A nanobody against a MarR-family transcriptional regulator

The starting design is a nanobody (VHH) set against the C-terminal region of its target, a MarR-family DNA-binding regulator from Bacteroidota. Everything said here about structure and binding comes from computational prediction, not measurement.

Target sequence: MESFLDQSAGYLINMTALLLKREMTGALSRNKINVTPEQWAILNRLSENSGLSQKEVAKRTFKDNANITRILDKLEKKGMVKRQMDANDRRVWKIHITKEGKRVRDQIEPLAKEILQKATHGIDPKDVQTFNAAAKKMLQNLGQ

Starting design: EVQLVESGGGLVQAGGSLRLSCVASGISISKNFFAWYRQPPGNERDWVATIGLTLASYADSVKGRFTVSRDNAKNTLYLQMNSLEPEDTATYYCWDIMNNIWGQGTLVTVSS

The predicted pose of the binder on its target:
């Protein structure tokens, strides 16, 4: 009979996330890529939809406004994103990914896919799909 | 617009070999993960193999007998099936995991 922790979805997800982050940080370092895994996640969201508001980026990355502001400041200093005042609402800043941001995101994507492949090796892809659906529901239950 | 078309199925005697093909259109096979599944008569679809960017993995029931590969120039995935057994009889499907697109399948019958 397995222990409580070994049967806990919460513990397993947390430990998996820590190991995936460690793998990703290592891959970025070995390839001399000057972004963190968190910064890469934001570049991905902006590649999907450039011109998102800061609030929209925060929502899509499950971060609060102060956290997202700090990350965007660092990416802007690296020339990977730009902030632009919304022509229709001057209280809103729109975030645009730059050519350099896109280049770095594209450079990282195969590394991320390789790590995912390693982590899911030997698992039936339908089970991964079921896990993803359950995880998405957990995110919905826990956040806005 | 994304389509997967399987071919190469047929009747083969136990101990024999077949190579299945899955021709992709509307997507490049070099950047995505693909899988082979099979559906035995009257049963659910069972996982056979996955081919990712750098690695392949296999269900225990086919390890050592089946091999997946890809030919990027022909935009085609292959399933090489050796040492076939009657229990390998099934309709074989390829699946684009990321786009959730299935082919229509190709029937493999293994006679004893």
């Amino acid at each position: 009979m397995e222990s409580f922790l070994d049967q806990s979805a919460g513990y397993l997800i947390n430990m998996t996330a820590l190991l995936l982050k460690r793998e990703m940080t290592g891959a970025l370092s070995r390839n001399k890529i000057n972004v963190t895994p968190e910064q890469w996640a934001i570049l991905n969201r902006l590649s999907e939809n450039s011109g998102l508001s800061q609030k929209e980026v925060a929502k899509r990355t499950f971060k609060d406004n102060a956290n997202i502001t700090r990350i965007l400041d660092k990416l802007e200093k690296k020339g990977m994103v730009k902030r632009q005042m919304d022509a229709n609402d001057r209280r809103v800043w729109k975030i645009h990914i730059t050519k350099e941001g896109k280049r770095v995101r594209d450079q990282i994507e195969p590394l991320a896919k390789e790590i995912l492949q390693k982590a899911t090796h030997g698992i039936d892809p339908k089970d991964v799909q079921t896990f993803n659906a359950a995880a998405k529901k957990m995110l919905q239950n826990l956040g806005q | 617009e994304v389509q997967l078309v399987e071919s190469g199925g047929g009747l083969v005697q136990a101990g024999g070999s077949l190579r299945l093909s899955c021709v992709a259109s509307g997507i490049s096979i070099s950047k995505n993960f693909f899988a082979w599944y099979r559906q035995p008569p009257g049963n659910e679809r069972d996982w056979v193999a996955t081919i990712g960017l750098t690695l392949a993995s296999y269900a225990d029931s086919v390890k050592g007998r089946f091999t997946v590969s890809r030919d990027n120039a022909k935009n085609t995935l292959y399933l090489q099936m050796n040492s076939l057994e009657p229990e390998d009889t099934a309709t074989y499907y390829c699946w684009d995991i990321m786009n959730n697109i299935w082919g229509q399948g190709t029937l493999v019958t293994v006679s004893s």

Numbering is sequential along each chain, not by an antibody scheme. Every residue mentioned from 110 upward belongs to the target, and the rest to the binder.

The binder straddles two target helices and the loop between them. In CDR1, F33 rests on K113 and Q117, while L53, T54 and L55 of CDR2 make backbone hydrogen bonds to Q117. Framework residues Y37 and W47 meet the region around D124, and W95 and I97 of CDR3 cover P125. Each design is compared with the baseline, the best so far.

1. Applied to the baseline, A to F at position 56 in CDR2 is predicted to favor binding. The alanine only grazes Q117 and H121, and the phenylalanine only grazes H121, so direct contacts do not explain the gain. F56 is carried forward.

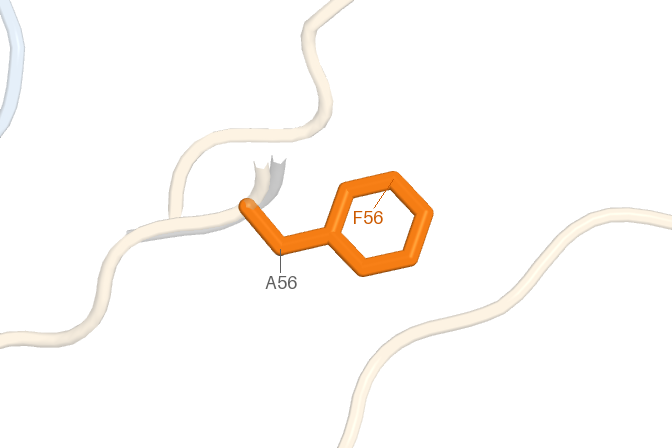
A to F at position 56, with no target residue near enough to draw; close-ups show old side chains gray, new ones orange and target residues blue. The close-ups each come from a single predicted structure, whose polar contacts are dashed; the text follows the consensus of the predictions, so the two can differ.

2. For S to Y at position 57 in CDR2, the prediction is a major setback. Serine lies against H121, whereas the tyrosine design has no reliable placement on the target. A large ring may not fit beside this loop. S57 stays.

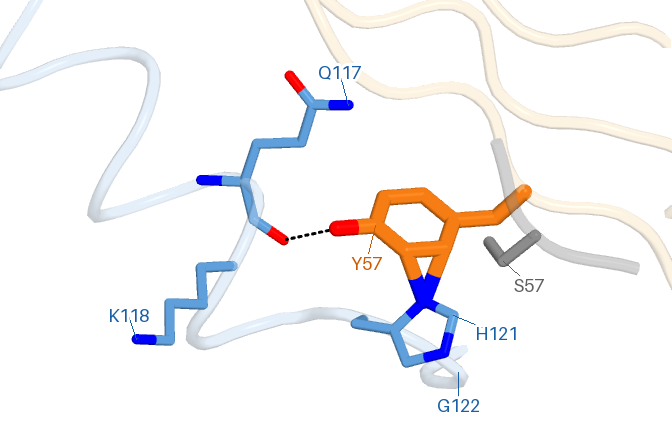
S to Y at position 57, with target Q117, K118, H121 and G122.

3. What F to N at position 33 in CDR1 and T to N at position 54 in CDR2 do is sharply reduce predicted binding. F33 covers K113, L116 and Q117, but the small, polar N33 merely brushes Q117. N54 keeps the backbone hydrogen bond to Q117 and loses the one from threonine's side chain. Contacts from K31 and L53 also disappear. Either substitution could be responsible, and neither is kept.

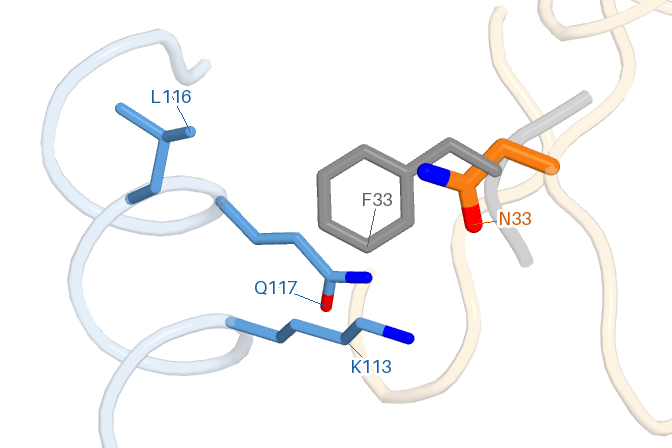
F to N at position 33, with target K113, L116 and Q117.

4. Together, L to F at position 55 and S to P at position 57, both in CDR2, are expected to impair binding severely. L55 lies against Q117 and H121, and S57 against H121, but the new design finds no convincing pose. Extra bulk or proline's constrained backbone could disturb this segment. The baseline stands.

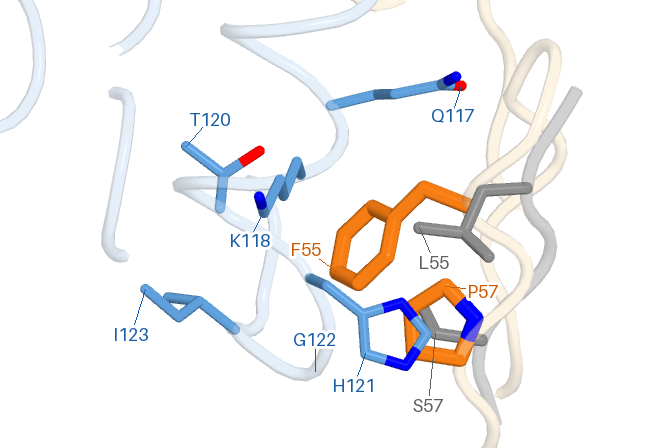
L to F at position 55 and S to P at position 57, laid onto the earlier pose, with target Q117, H121 and G122.

5. The design with S to Q at position 57 in CDR2 and N to T at position 100 in CDR3 is predicted to be strongly affinity-reducing. In the baseline, S57 meets H121 and N100 just reaches Q129. The new complex is too uncertain to interpret. Crowding at 57 would fit design 2, but the substitutions are not separated, and both are dropped.

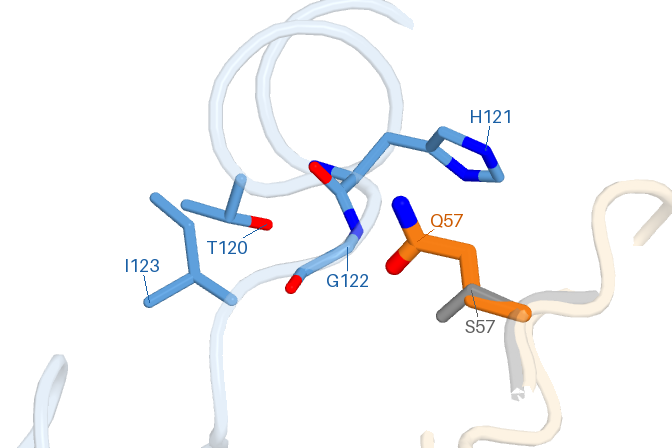
S to Q at position 57, laid onto the earlier pose, with target T120, H121, G122 and I123.

6. Applied together, G to T at position 52 in CDR2 and M to F at position 98 in CDR3 favor predicted binding. Glycine hardly reaches Q117, while threonine both rests on it and hydrogen-bonds to it. M98 has no lasting contact, while F98 finds a nonpolar partner in L116. Elsewhere, N32 gains a hydrogen bond to K113 and L53 reaches E114, though Y37, W47 and S57 give up some packing. Both substitutions are plausible contributors, and both join the baseline.

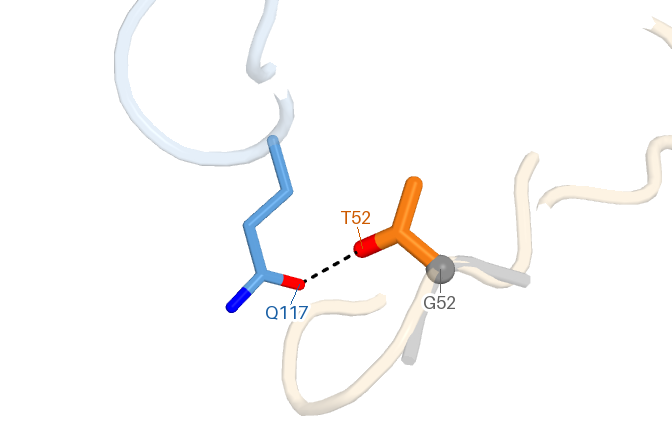
G to T at position 52, with target Q117.

7. For N to Q at position 32 in CDR1 with L to F at position 55 in CDR2, the computed result is a large setback. N32 hydrogen-bonds to K113 and L55 touches Q117 and H121, but the new design cannot be placed reliably. The longer amide may be mispositioned, or the ring may fit poorly. Neither is retained.

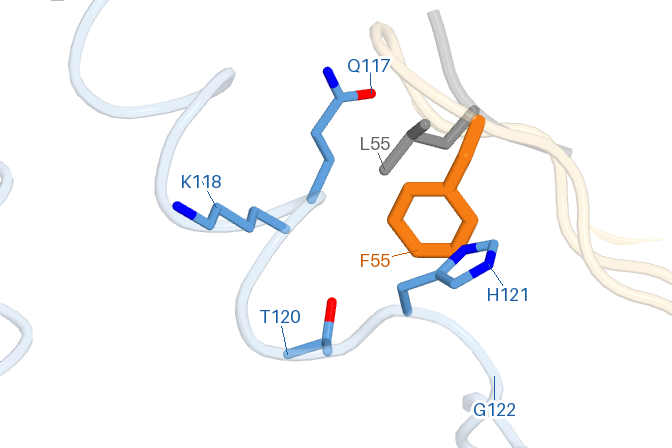
L to F at position 55, laid onto the earlier pose, with target Q117, K118 and H121.

8. F to Y at position 33 in CDR1 and L to Y at position 55 in CDR2 greatly reduce predicted binding. The original residues both lie against Q117, and no dependable pose survives their replacement. Each tyrosine brings a hydroxyl that needs room and a polar partner, which either site may lack. The baseline is unchanged.

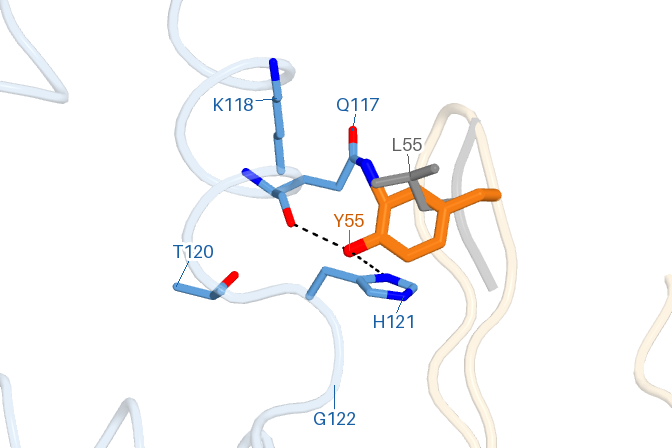
L to Y at position 55, with target Q117, K118 and H121.

9. In CDR2, T to G at position 52 with L to F at position 55 is predicted to impair binding badly. The side chain that hydrogen-bonds to Q117 is removed, and the pose becomes uncertain. Earlier baselines sit on the target with G52, which casts suspicion on F55, though F55 is not tested alone. Both are discarded.

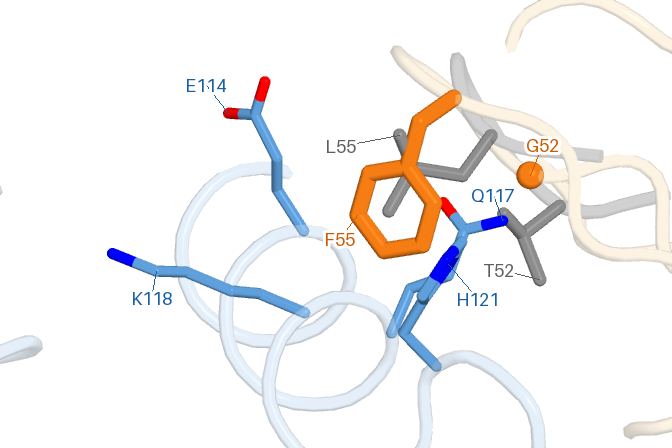
T to G at position 52 and L to F at position 55, with target E114, Q117, K118 and H121.

10. The design with F to N at position 56 and S to D at position 57, both in CDR2, is classed by prediction as strongly affinity-reducing. F56 and S57 now only skim the loop around H121, yet the new design has no credible placement. Such light contacts do not explain the loss; a change in CDR2's shape might. Neither is kept.

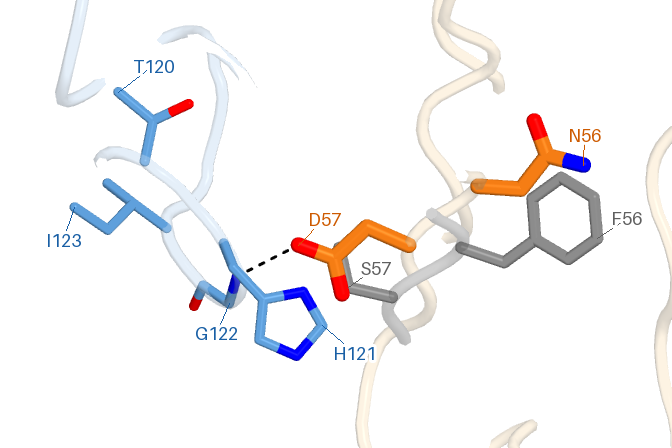
F to N at position 56 and S to D at position 57, with target T120, H121, G122 and I123.

11. Applied to the baseline, T to D at position 50 and F to L at position 56, both in CDR2, are predicted to disfavor binding heavily. T50 lies on P125 and F56 grazes H121, while the new pose is unresolved. Burying a charge against proline would be costly, though L56 may also contribute. T50 and F56 remain.

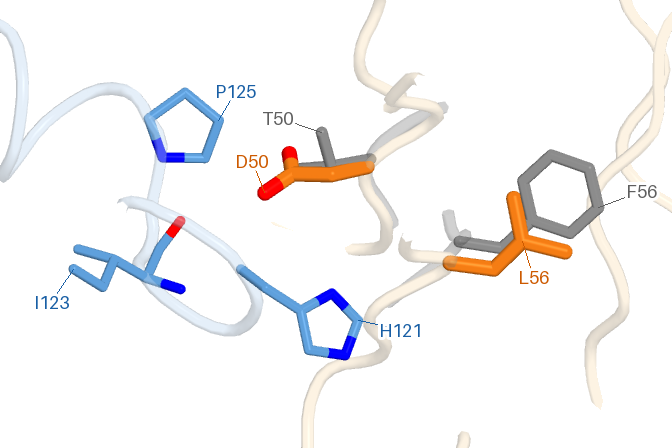
T to D at position 50 and F to L at position 56, laid onto the earlier pose, with target H121, I123 and P125.

12. For L to T at position 55 in CDR2, the prediction is a severe setback. Leucine spans Q117 and H121 while hydrogen-bonding to Q117 through the backbone, and the threonine design finds no trustworthy pose. A shorter, more polar side chain may be unable to fill that space. L55 stays.

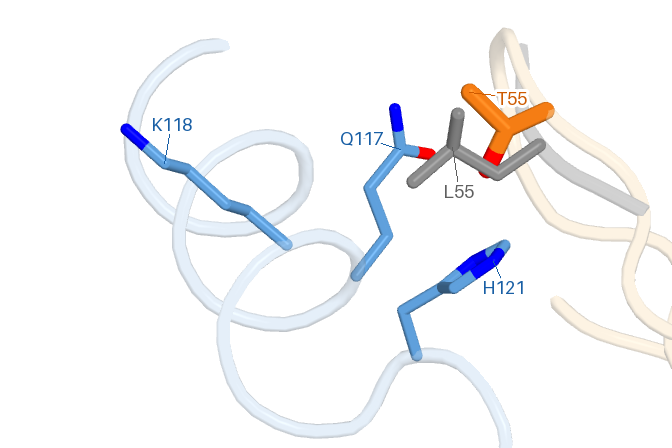
L to T at position 55, with target Q117, K118 and H121.

13. What L to I at position 53 in CDR2 and F to Y at position 98 in CDR3 do is reduce predicted binding. I53 still meets K113 and keeps the backbone hydrogen bond to Q117, but loses E114. Y98 no longer holds onto L116, perhaps because its hydroxyl suits that nonpolar spot poorly. Either loss could matter, and the pair is dropped.

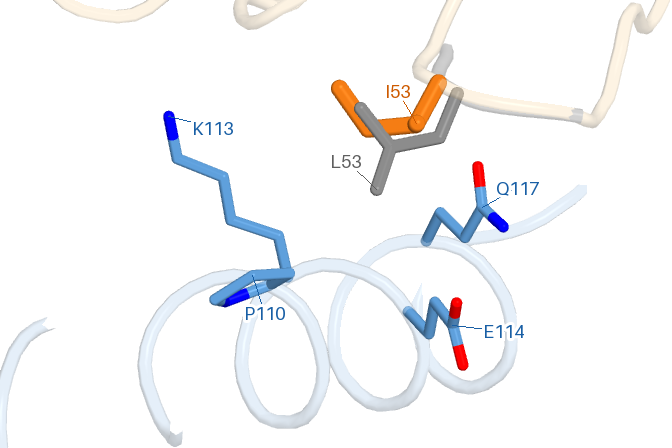
L to I at position 53, with target P110, K113, E114 and Q117.

14. I to W at position 97 in CDR3 is predicted to improve binding. Isoleucine touches only P125, whereas tryptophan also covers T120 and V128. F98 gains contact with K113, although T50 leaves P125. The broad indole ring appears to suit this largely nonpolar patch, and W97 enters the baseline.

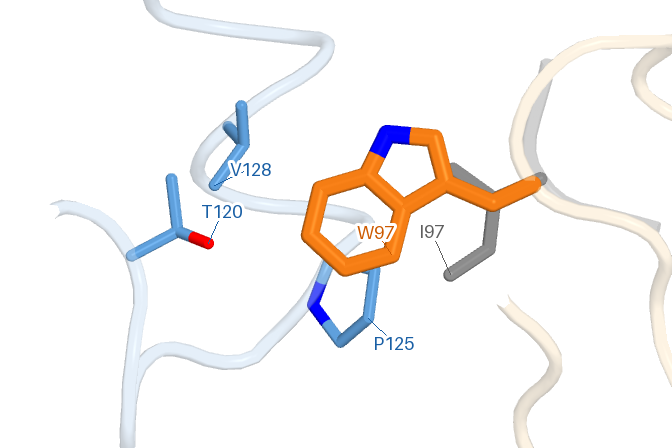
I to W at position 97, with target T120, P125 and V128.

15. S to T at position 28 in CDR1 is predicted to be roughly affinity-neutral. Neither residue makes a persistent contact with the target, so the added methyl group likely has nothing to engage. S28 stays.

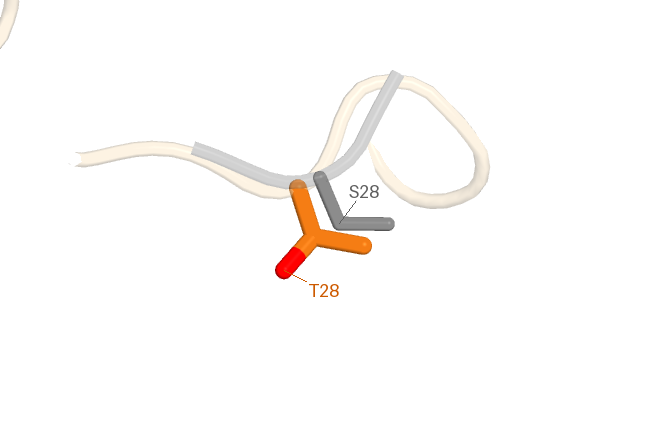
S to T at position 28, with no target residue near enough to draw.

16. Applied to the baseline, T to F at position 52 in CDR2 strongly disfavors predicted binding. Phenylalanine cannot supply threonine's hydrogen bond to Q117, and the design has no settled pose. Since glycine also lacks that bond yet permits a pose, excess bulk is the likelier problem. T52 remains.

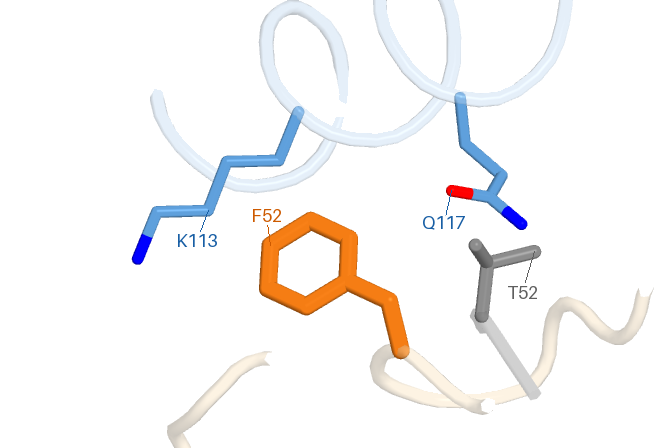
T to F at position 52, with target K113 and Q117.

17. For L to Y at position 55 in CDR2, now on its own, the prediction is a setback. Tyrosine still lies against Q117 and H121 and adds K118, but the backbone hydrogen bond to Q117 is lost. The ring may gain surface by displacing the main chain. The loss is milder than in design 8, which also has Y33 and lacks W97. L55 is retained.

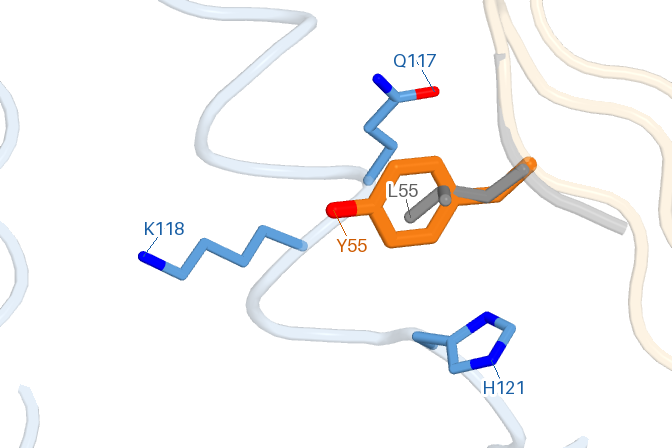
L to Y at position 55, with target Q117, K118 and H121.

The best design overall is design 14, carrying T52, F56, W97 and F98. It is predicted to bind far better than the starting design, and its interface is modelled with confidence.

Final design: EVQLVESGGGLVQAGGSLRLSCVASGISISKNFFAWYRQPPGNERDWVATITLTLFSYADSVKGRFTVSRDNAKNTLYLQMNSLEPEDTATYYCWDWFNNIWGQGTLVTVSS

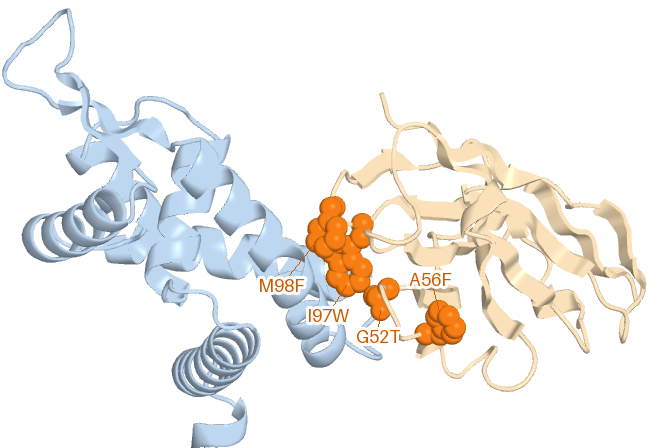
The final complex, with the target pale blue, the binder pale orange and side chains that differ from the start as orange spheres.

The predictions favor a binder that surrounds the target's Q117. Backbone hydrogen bonds come from positions 53 to 55, small hydroxyl-bearing threonines fit at 52 and 54, and leucine suits 53 and especially 55. The target's K113 takes hydrogen bonds from K31 and N32, and its carbon chain joins L116 as a surface for F33 and F98. A large aromatic at 97 covers T120, P125 and V128. Alongside it, W95 and N100 engage Q129, while Y37 and W47 hold the region around D124. Phenylalanine is favored over alanine at 56, for reasons the contacts leave open.

The predictions argue against large rings at 52 or 57, and against either threonine or tyrosine at 55. Evidence from paired substitutions, which is less certain, also discourages phenylalanine at 55, more polar replacements at 33 or 98, and acidic residues at 50 or 57. Added bulk is favored where CDR3 can reach nonpolar surface, provided the close fit of CDR2 around Q117 is preserved.